User: The target is the small heat shock protein domain of CPUR_05420 from Claviceps purpurea: ETKKSFTPDIDVVETPESYSVQASLPGAKKEDVKVSWDPSTYELRIEGVVSRSVGNDEEGEKKTEQSGRFSLRERQTGKFCRTVYLGSQVDGDKIEEGGLSAGMDDGVLRIAVPRQGSGKGVKEITIV

The starting design is an 82-residue minibinder: SEKEMYRRAIRMAERAIEDYENGLYVYADVNENKIKLFSSVDDPEFKKAALELYEILKKDDPDTEEIISVHRKMISLLKKLL

This is the structural model for those sequences.
Amino acid sequence: ETKKSFTPDIDVVETPESYSVQASLPGAKKEDVKVSWDPSTYELRIEGVVSRSVGNDEEGEKKTEQSGRFSLRERQTGKFCRTVYLGSQVDGDKIEEGGLSAGMDDGVLRIAVPRQGSGKGVKEITIV
Amino acid sequence: SEKEMYRRAIRMAERAIEDYENGLYVYADVNENKIKLFSSVDDPEFKKAALELYEILKKDDPDTEEIISVHRKMISLLKKLL
């Protein structure tokens, strides 16, 4: 039976400066999460692993003699991957300049992806 | 340009196939913005394939082989438009 990755729940909020992406990853460690951007597809990728403190290890092997048994097993753990298409309004030049930022706190991964036109201030107005 | 959009959509579909073949169930990779992008391709057969993909992914446990098959069809159609 093939081991599936899970897909974390995500919010994407558009602000004038950025797309704010928030992923629910309770129990994930910062060092076990990878965030990457693909400029050829305009997709943000979030992948990694959430380990359990009791029960199976990341390989699915466990020491049942020393572990409790699951009475209920509903937490999303193990390998995860999610890809989010953000589109052409992403400012790829700012991302190449290091403008992509991510942080994790309280089990929520927060990613700020710059939008085109942010930080310049001046916008051309179309006269109708 | 229109052809750059087709190449991008091809790369997106190729990446999706690779992910599913590697056991990565990237369920949200067909969000509303992605569906809108695919629907903007001015080709009736491609629009039909994109809608088919959307319907497959709405199922509780979508079949991986169906997902891959529709992505391959979409790639073939996009390459004809190049």
């Amino acid at each position: 039976e093939t081991k599936k990755s899970f897909t974390p729940d995500i919010d994407v909020v558009e602000t004038p400066e950025s797309y704010s992406v928030q992923a629910s990853l309770p129990g994930a460690k910062k060092e076990d999460v990878k965030v990457s951007w693909d400029p050829s597809t305009y997709e943000l990728r979030i992948e990694g692993v959430v380990s359990r403190s009791v029960g199976n290890d990341e390989e699915g092997e466990k020491k049942t003699e020393q572990s409790g048994r699951f009475s209920l097993r509903e937490r999303q753990t193990g390998k995860f991957c999610r890809t989010v298409y953000l589109g052409s309004q992403v400012d790829g030049d700012k991302i190449e300049e290091g403008g992509l930022s991510a942080g994790m706190d309280d089990g929520v991964l927060r990613i700020a992806v710059p939008r085109q036109g942010s930080g310049k201030g001046v916008k051309e107005i179309t006269i109708v | 340009s229109e052809k750059e959009m087709y190449r991008r959509a091809i790369r997106m579909a190729e990446r999706a196939i690779e992910d599913y073949e590697n056991g990565l169930y990237v369920y949200a990779d067909v969000n509303e913005n992605k569906i809108k992008l695919f629907s903007s391709v001015d080709d009736p057969e491609f629009k039909k394939a994109a809608l088919e993909l959307y319907e497959i992914l709405k199922k509780d446990d979508p079949d991986t082989e169906e997902i891959i098959s529709v992505h391959r069809k979409m790639i073939s159609l996009l390459k004809k438009l190049l």

Where does it sit?

Model: Its first helix lies against target Asp38, Ser40 to Glu43, and Arg45. The following loop runs past target Lys4 to Thr7 and along the strand containing target Cys81 and Thr83. Its second helix covers target Tyr85. All structures and outcomes here are computed, not measured.

User: Binder loop residue Tyr25 touches target Lys4, and its backbone hydrogen-bonds to target Ser5. Does Tyr25Ile reduce affinity?

Model: No, predicted affinity seems steady. Isoleucine keeps the backbone bond and touches target Thr7 instead, so the ring appears dispensable. The starting sequence remains the working design.

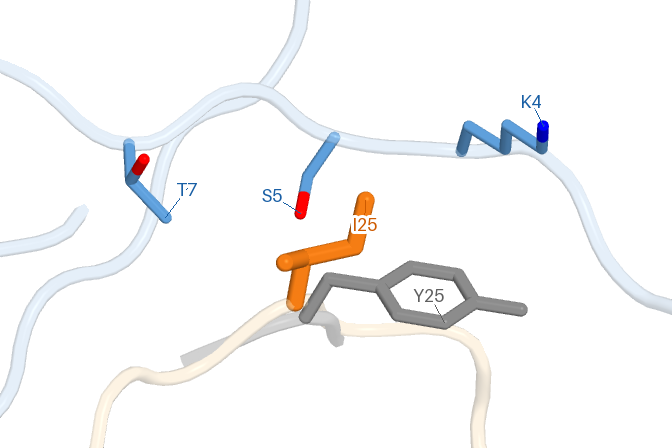
Tyr25Ile is shown with the old side chain gray, the new one orange, and target Lys4, Ser5 and Thr7 blue. Dashes in these pictures mark polar contacts in a single prediction; a bond that most other predictions lack is treated as absent in the text.

User: Is Tyr25Pro, at that same position, better, worse or the same for binding?

Model: Better, by prediction, and it is carried forward. Proline gives up the hydrogen bond but rests against target Ser5, Phe6 and Cys81, while binder Asp29 gains a salt bridge to target Arg82. Its ring restricts the backbone, which may hold the loop in a shape that fits.

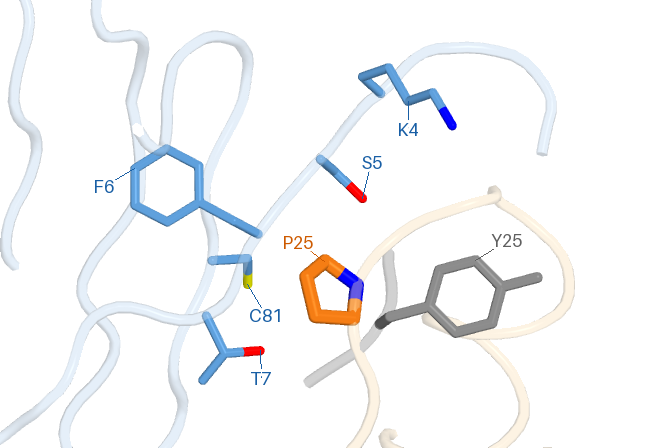
Tyr25Pro is shown with target Ser5, Phe6 and Cys81.

User: Binder Arg8 contacts target Ser40 to Tyr42, binder Leu24 touches target Lys79, and binder Asn33 meets target Tyr85 and Leu86. Binder Val30 has no lasting contact. Does Arg8Ile/Leu24Val/Val30Ile/Asn33Glu push affinity up or down?

Model: Up, by a large predicted margin, making this the working design. Binder Ile8 lies against target Thr41 and Tyr42, binder Val24 against target Cys81, and binder Glu33 against target Tyr85. Binder Ile30 has no steady partner. Hydrogen bonds at positions 8 and 33 disappear, so improved loop packing may be responsible, but no single change can take the credit.

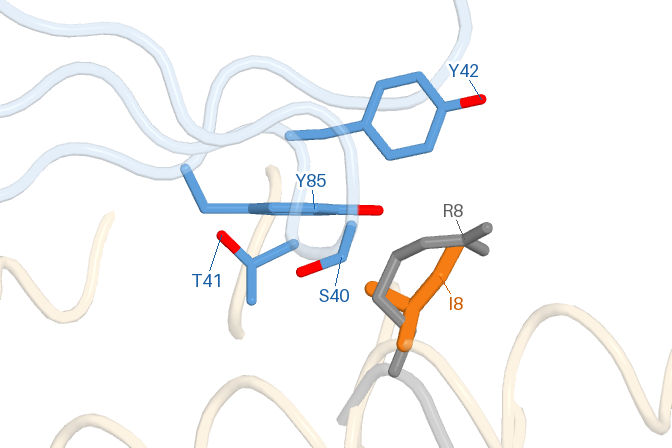
Arg8Ile is shown with target Ser40, Thr41, Tyr42 and Tyr85.

User: Binder Arg11 touches target Ser40, binder Asp19 pairs with target Arg45, and binder Val24 and Pro25 cover target Cys81, Ser5 and Lys79. Say we introduce Arg11His/Asp19Gln/Val24Trp/Pro25His. Gain, loss or no real change?

Model: A large predicted loss. The mutant cannot be placed reliably, so contacts offer no explanation. Removing a salt bridge, crowding the loop and losing proline could all contribute.

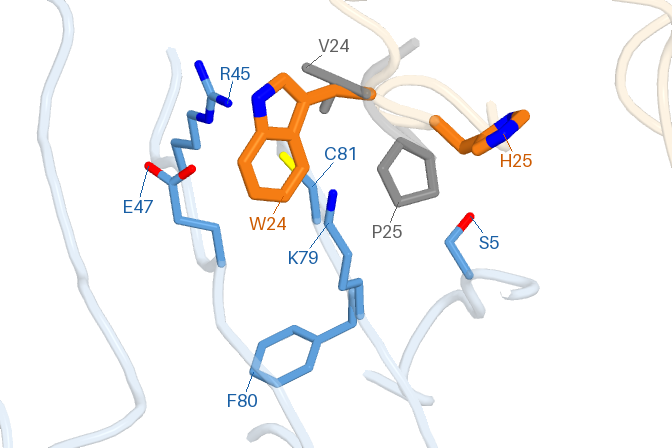
Val24Trp/Pro25His is shown with target Ser5, Arg45, Lys79 and Cys81.

User: Binder Ala28, in the loop, only grazes target Thr83. Does Ala28Gly bring stronger binding?

Model: No, modelled binding weakens sharply. Glycine grazes the same residue, but binder Tyr27 loses its backbone bond to target Cys81, and neighbouring packing thins. Added flexibility here probably unsettles the loop.

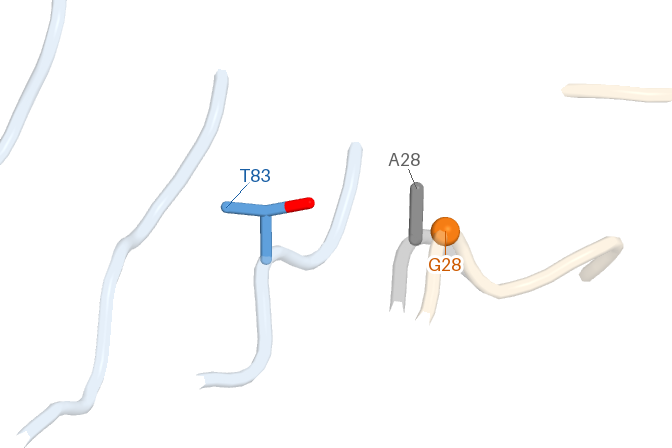
Ala28Gly is shown with target Thr83.

User: Binder Tyr27 leans on target Thr7 and Arg82 and pairs with the backbone of target Cys81 and Thr83. Does Tyr27Gly reduce affinity?

Model: No, predicted affinity rises slightly, and the change joins the working design. Glycine hardly reaches target Arg82, but the binder shifts, and its Ala28 backbone now bonds to target Arg82 and Thr83. Removing the ring may permit this new pairing, though binder Asp29 loses its salt bridge.

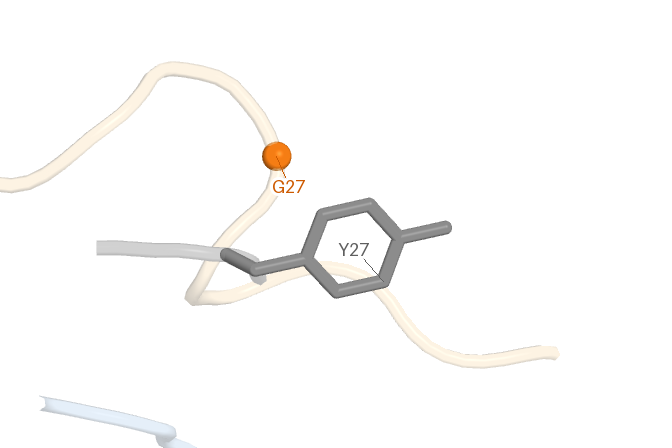
Tyr27Gly is shown with the old binder laid onto the new pose.

User: Besides those bonds, binder Ala28 touches target Thr7. Is Ala28Glu better, worse or the same?

Model: About the same in prediction, so alanine stays. Glutamate finds no stable partner and the binder moves. New contacts, from binder Arg15 to target Thr83 and binder Pro25 to target Lys79 and Phe80, may compensate.

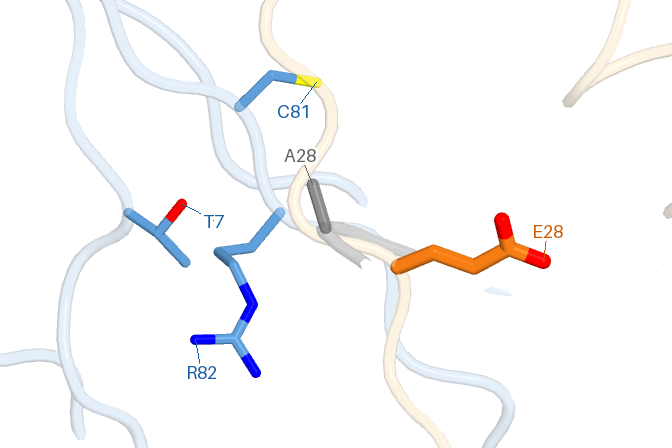
Ala28Glu is shown with target Thr7, Cys81 and Arg82.

User: Binder Ile56, in the third helix, has no steady target contact. Does Ile56Leu push affinity up or down?

Model: Neither direction, the prediction suggests, and it is not kept. Leucine also stays off the target, so this conservative swap probably matters little.

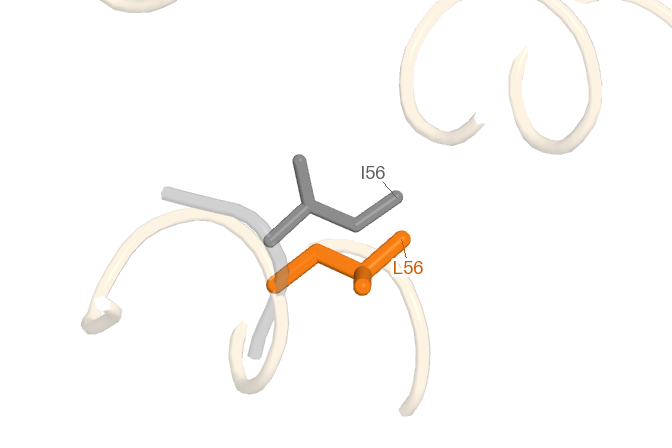
Ile56Leu is shown with no target residue nearby.

User: Binder Ala28 and Ile30 both bond to target Arg82 through their backbones, while binder Glu45 and Thr64 lie off the interface in later helices. With Ala28Glu/Ile30Val/Glu45Asp/Thr64Ile, is there a gain, loss or no real change?

Model: A slight predicted loss. The binder shifts, its Glu28 only brushes target Arg82 and Thr83, and the other new residues make no lasting contact. Weaker loop anchoring may contribute, although Ala28Glu alone is tolerated.

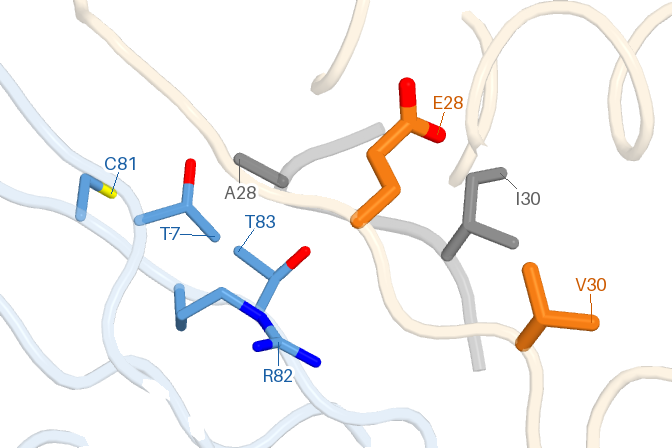
Ala28Glu/Ile30Val is shown with target Thr7, Cys81, Arg82 and Thr83.

User: Binder Arg15, in the first helix, forms a salt bridge with target Asp38. Does Arg15Gln bring stronger binding?

Model: No, binding is predicted to weaken. Glutamine scarcely reaches target Asp38 or Arg45. Being shorter and neutral, it cannot replace the charge pair, and a new bridge from binder Lys34 to target Glu43 apparently falls short of compensating.

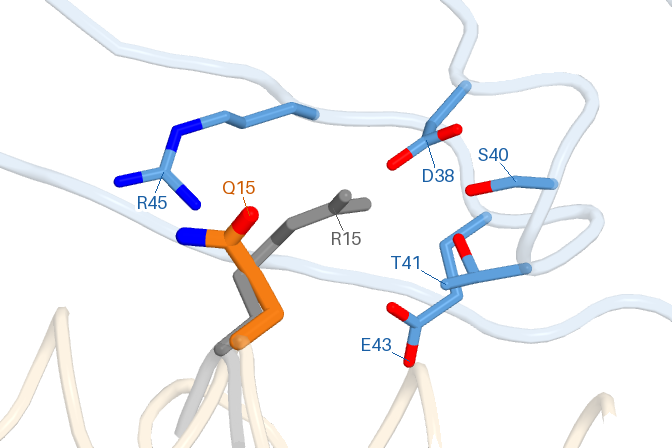
Arg15Gln is shown with target Asp38, Glu43 and Arg45.

User: Binder Pro25 now sits against target Ser5 and Phe6. Does the reversion Pro25Tyr reduce affinity?

Model: Yes, computed affinity falls steeply. Tyrosine touches target Thr7 and makes a backbone bond to target Ser5, but binder Ala28 and Ile30 lose their respective bonds to target Thr83 and Arg82. Proline thus seems to organise the loop beyond its own contacts.

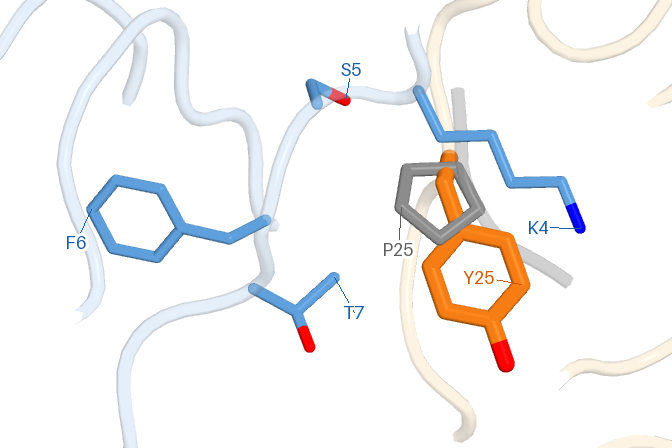
Pro25Tyr is shown with target Lys4 to Thr7.

User: Is Pro25Phe, replacing that same proline, better, worse or the same?

Model: Far worse, by prediction. Phenylalanine meets target Lys4 and bonds through its backbone to target Ser5, while the binder shifts and loses the backbone bonds of its Ala28 and Ile30. Tyrosine's hydroxyl is therefore unlikely to be the problem, since both rings disturb the same pairing.

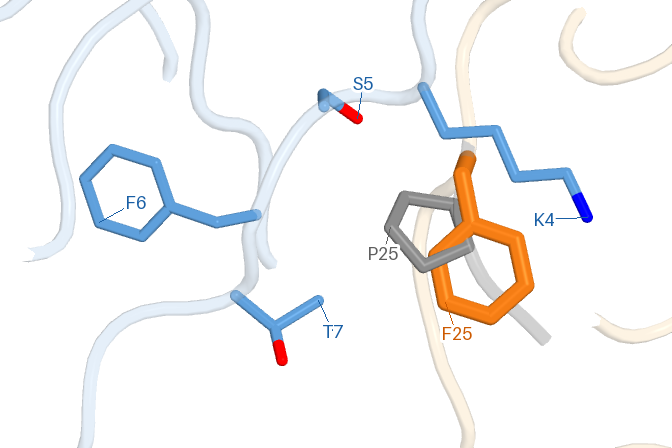
Pro25Phe is shown with target Lys4 to Thr7.

User: Binder Ile8 rests on target Thr41 and Tyr42. Does Ile8Arg push affinity up or down?

Model: Neither, as modelled, so isoleucine stays. Arginine keeps both contacts, probably through its long hydrocarbon stem, and adds target Tyr85. This hints that Arg8Ile is not the main source of the earlier gain.

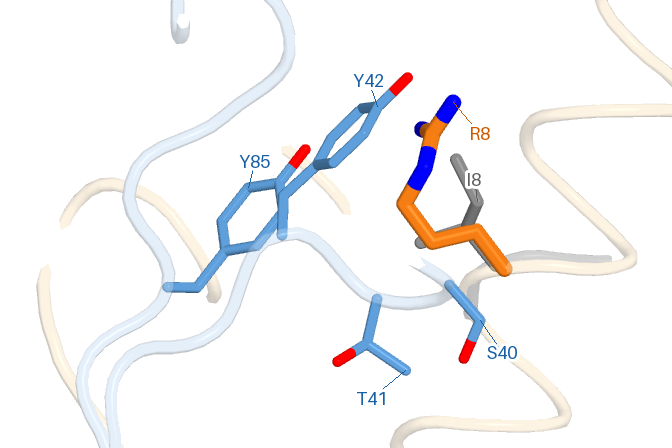
Ile8Arg is shown with target Thr41, Tyr42 and Tyr85.

User: Binder Pro25 covers target Ser5 and Phe6, while binder Ala28, Asp29 and Ile30 run along target Arg82 and Thr83. Say we introduce Pro25Thr/Ala28Ser/Asp29Leu/Ile30Asp. Gain, loss or no real change?

Model: A large computed loss. Binder Thr25 makes a backbone bond to target Ser5, but binder Ser28 and Leu29 merely skim the strand, and binder Asp30 has no steady partner. New contacts near the target's C-terminus seem unable to offset the lost loop anchoring.

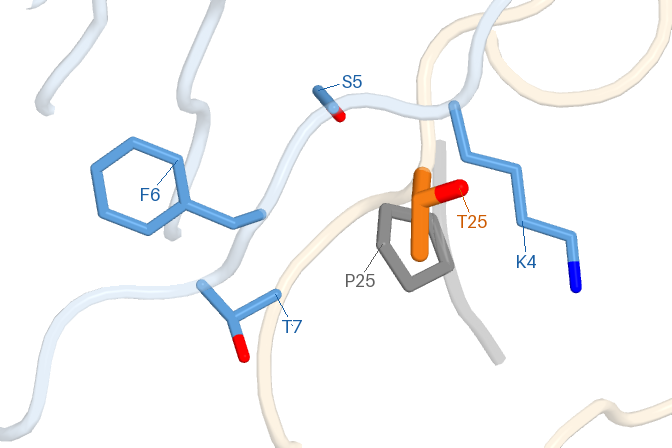
Pro25Thr is shown with target Lys4 to Thr7.

User: Binder Arg11 bonds to target Ser40, binder Asp19 pairs with target Arg45, and binder Gly23 grazes target Ser5 near the proline. Does Arg11Thr/Asp19Tyr/Gly23Trp/Pro25Asn bring stronger binding?

Model: No, predicted binding is much weaker. The binder shifts, placing its Thr11 on target Thr41, its Tyr19 on target Arg45 and Cys81, and its Trp23 on target Ser5 and Lys79. Binder Asn25 bonds to target Ser5 and Thr7. These contacts apparently cannot replace the salt bridge and the backbone pairing with target Thr83.

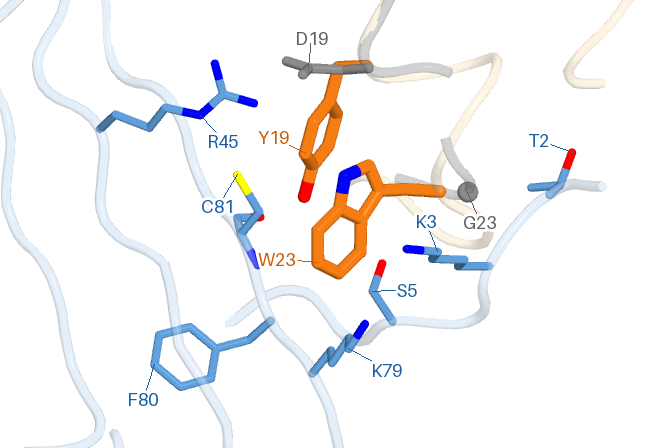
Asp19Tyr/Gly23Trp is shown with target Ser5, Arg45, Lys79 and Cys81.

User: Back at binder Ile8, against target Thr41 and Tyr42, does Ile8Ser reduce affinity?

Model: No, expected affinity seems steady, and the working design is unchanged. Serine hydrogen-bonds to the backbone of target Ser40. Binder Arg11 and Lys34 gain salt bridges to target Asp38 and Glu43 respectively, perhaps balancing the lost packing.

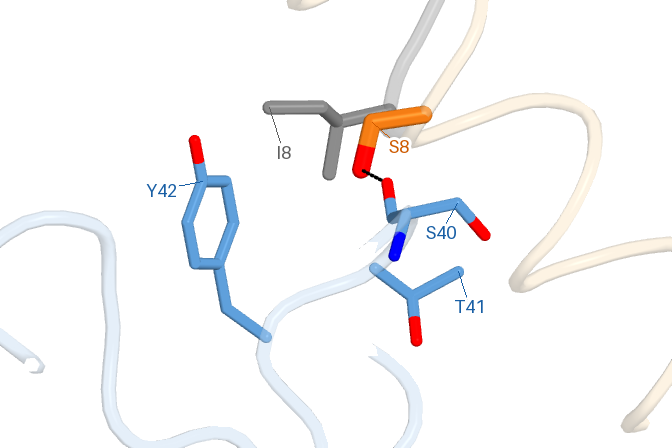
Ile8Ser is shown with target Ser40, Thr41 and Tyr42.

User: Is Ile8Leu, on that same patch, better, worse or the same?

Model: The same, by prediction, so it is not adopted. Leucine touches target Thr41, Tyr42 and Tyr85. With charged, small polar and hydrophobic residues faring alike, this position appears permissive.

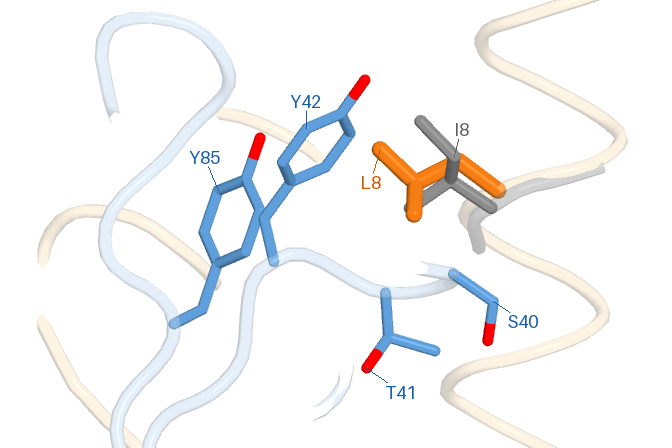
Ile8Leu is shown with target Thr41, Tyr42 and Tyr85.

User: Binder Lys34, in the second helix, lies against target Tyr85. Does Lys34Trp push affinity up or down?

Model: Down, as predicted. Tryptophan makes little contact with that tyrosine, the binder moves, and its Ala28 loses both backbone bonds. A flexible lysine probably fits where a broad, rigid ring cannot.

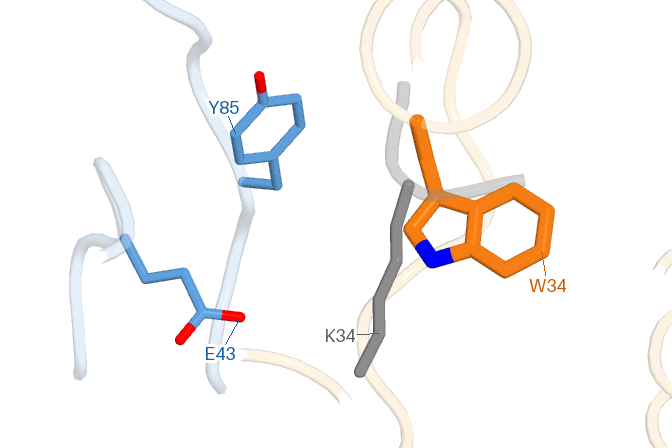
Lys34Trp is shown with target Glu43 and Tyr85.

User: Binder Arg11 holds target Ser40, binder Gly23 and Pro25 lie by target Ser5, and binder Asp29 brushes target Thr83. With Arg11Val/Gly23Gln/Pro25Leu/Asp29Asn, is there a gain, loss or no real change?

Model: A predicted loss. Valine touches target Thr41, glutamine's backbone bonds to target Ser5, leucine meets target Cys81, and asparagine bonds to target Arg82 and Thr83. Binder Ala28 again loses its backbone bonds. Removing proline is a plausible cause, but this mutant does not isolate it.

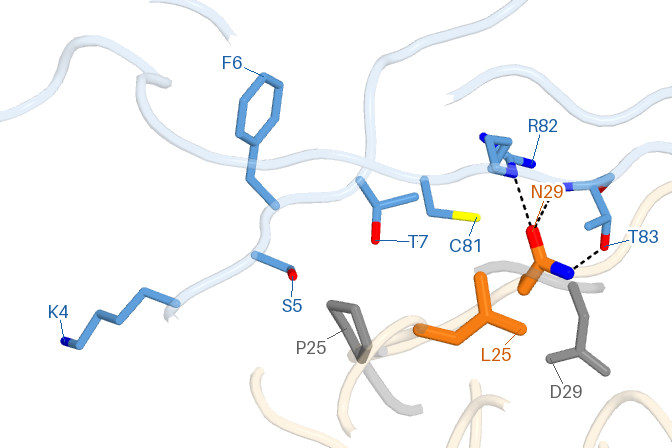
Pro25Leu/Asp29Asn is shown with target Ser5, Cys81, Arg82 and Thr83.

User: Which design comes out best?

Model: The working design, carrying Arg8Ile/Leu24Val/Tyr25Pro/Tyr27Gly/Val30Ile/Asn33Glu, is predicted to bind far better than the start, with a confidently modelled interface. Its sequence is: SEKEMYRIAIRMAERAIEDYENGVPVGADINEEKIKLFSSVDDPEFKKAALELYEILKKDDPDTEEIISVHRKMISLLKKLL

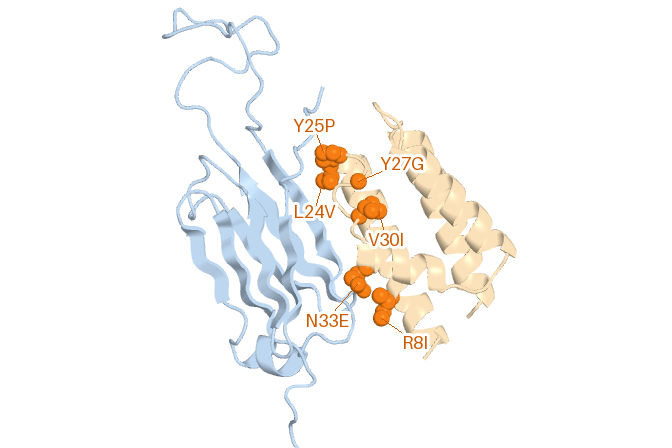
The final complex shows the target pale blue, the binder pale orange, and side chains differing from the start as orange spheres.

User: What does this target want from a binder?

Model: The predictions favor a loop whose backbone, at binder positions 28 and 30, bonds to target Arg82 and Thr83. The clearest side-chain preference is binder Pro25, against target Ser5 and Phe6. Glycine is slightly favored at binder position 27, yet is strongly disfavored at 28 while binder Tyr27 is present. Binder Val24 covers target Cys81, though its own contribution is unresolved.

On the first helix, they favor complementary charges: binder Arg15 opposite target Asp38 and, less certainly, binder Asp19 opposite target Arg45. Binder Met12, Glu33, Lys34 and Leu37 surround target Tyr85 with nonaromatic side chains, while binder position 8 accepts varied chemistry. The predictions argue against aromatic rings in place of binder Pro25, tryptophan at 34, neutralising position 15, and combined changes that pull the loop off the target's strand.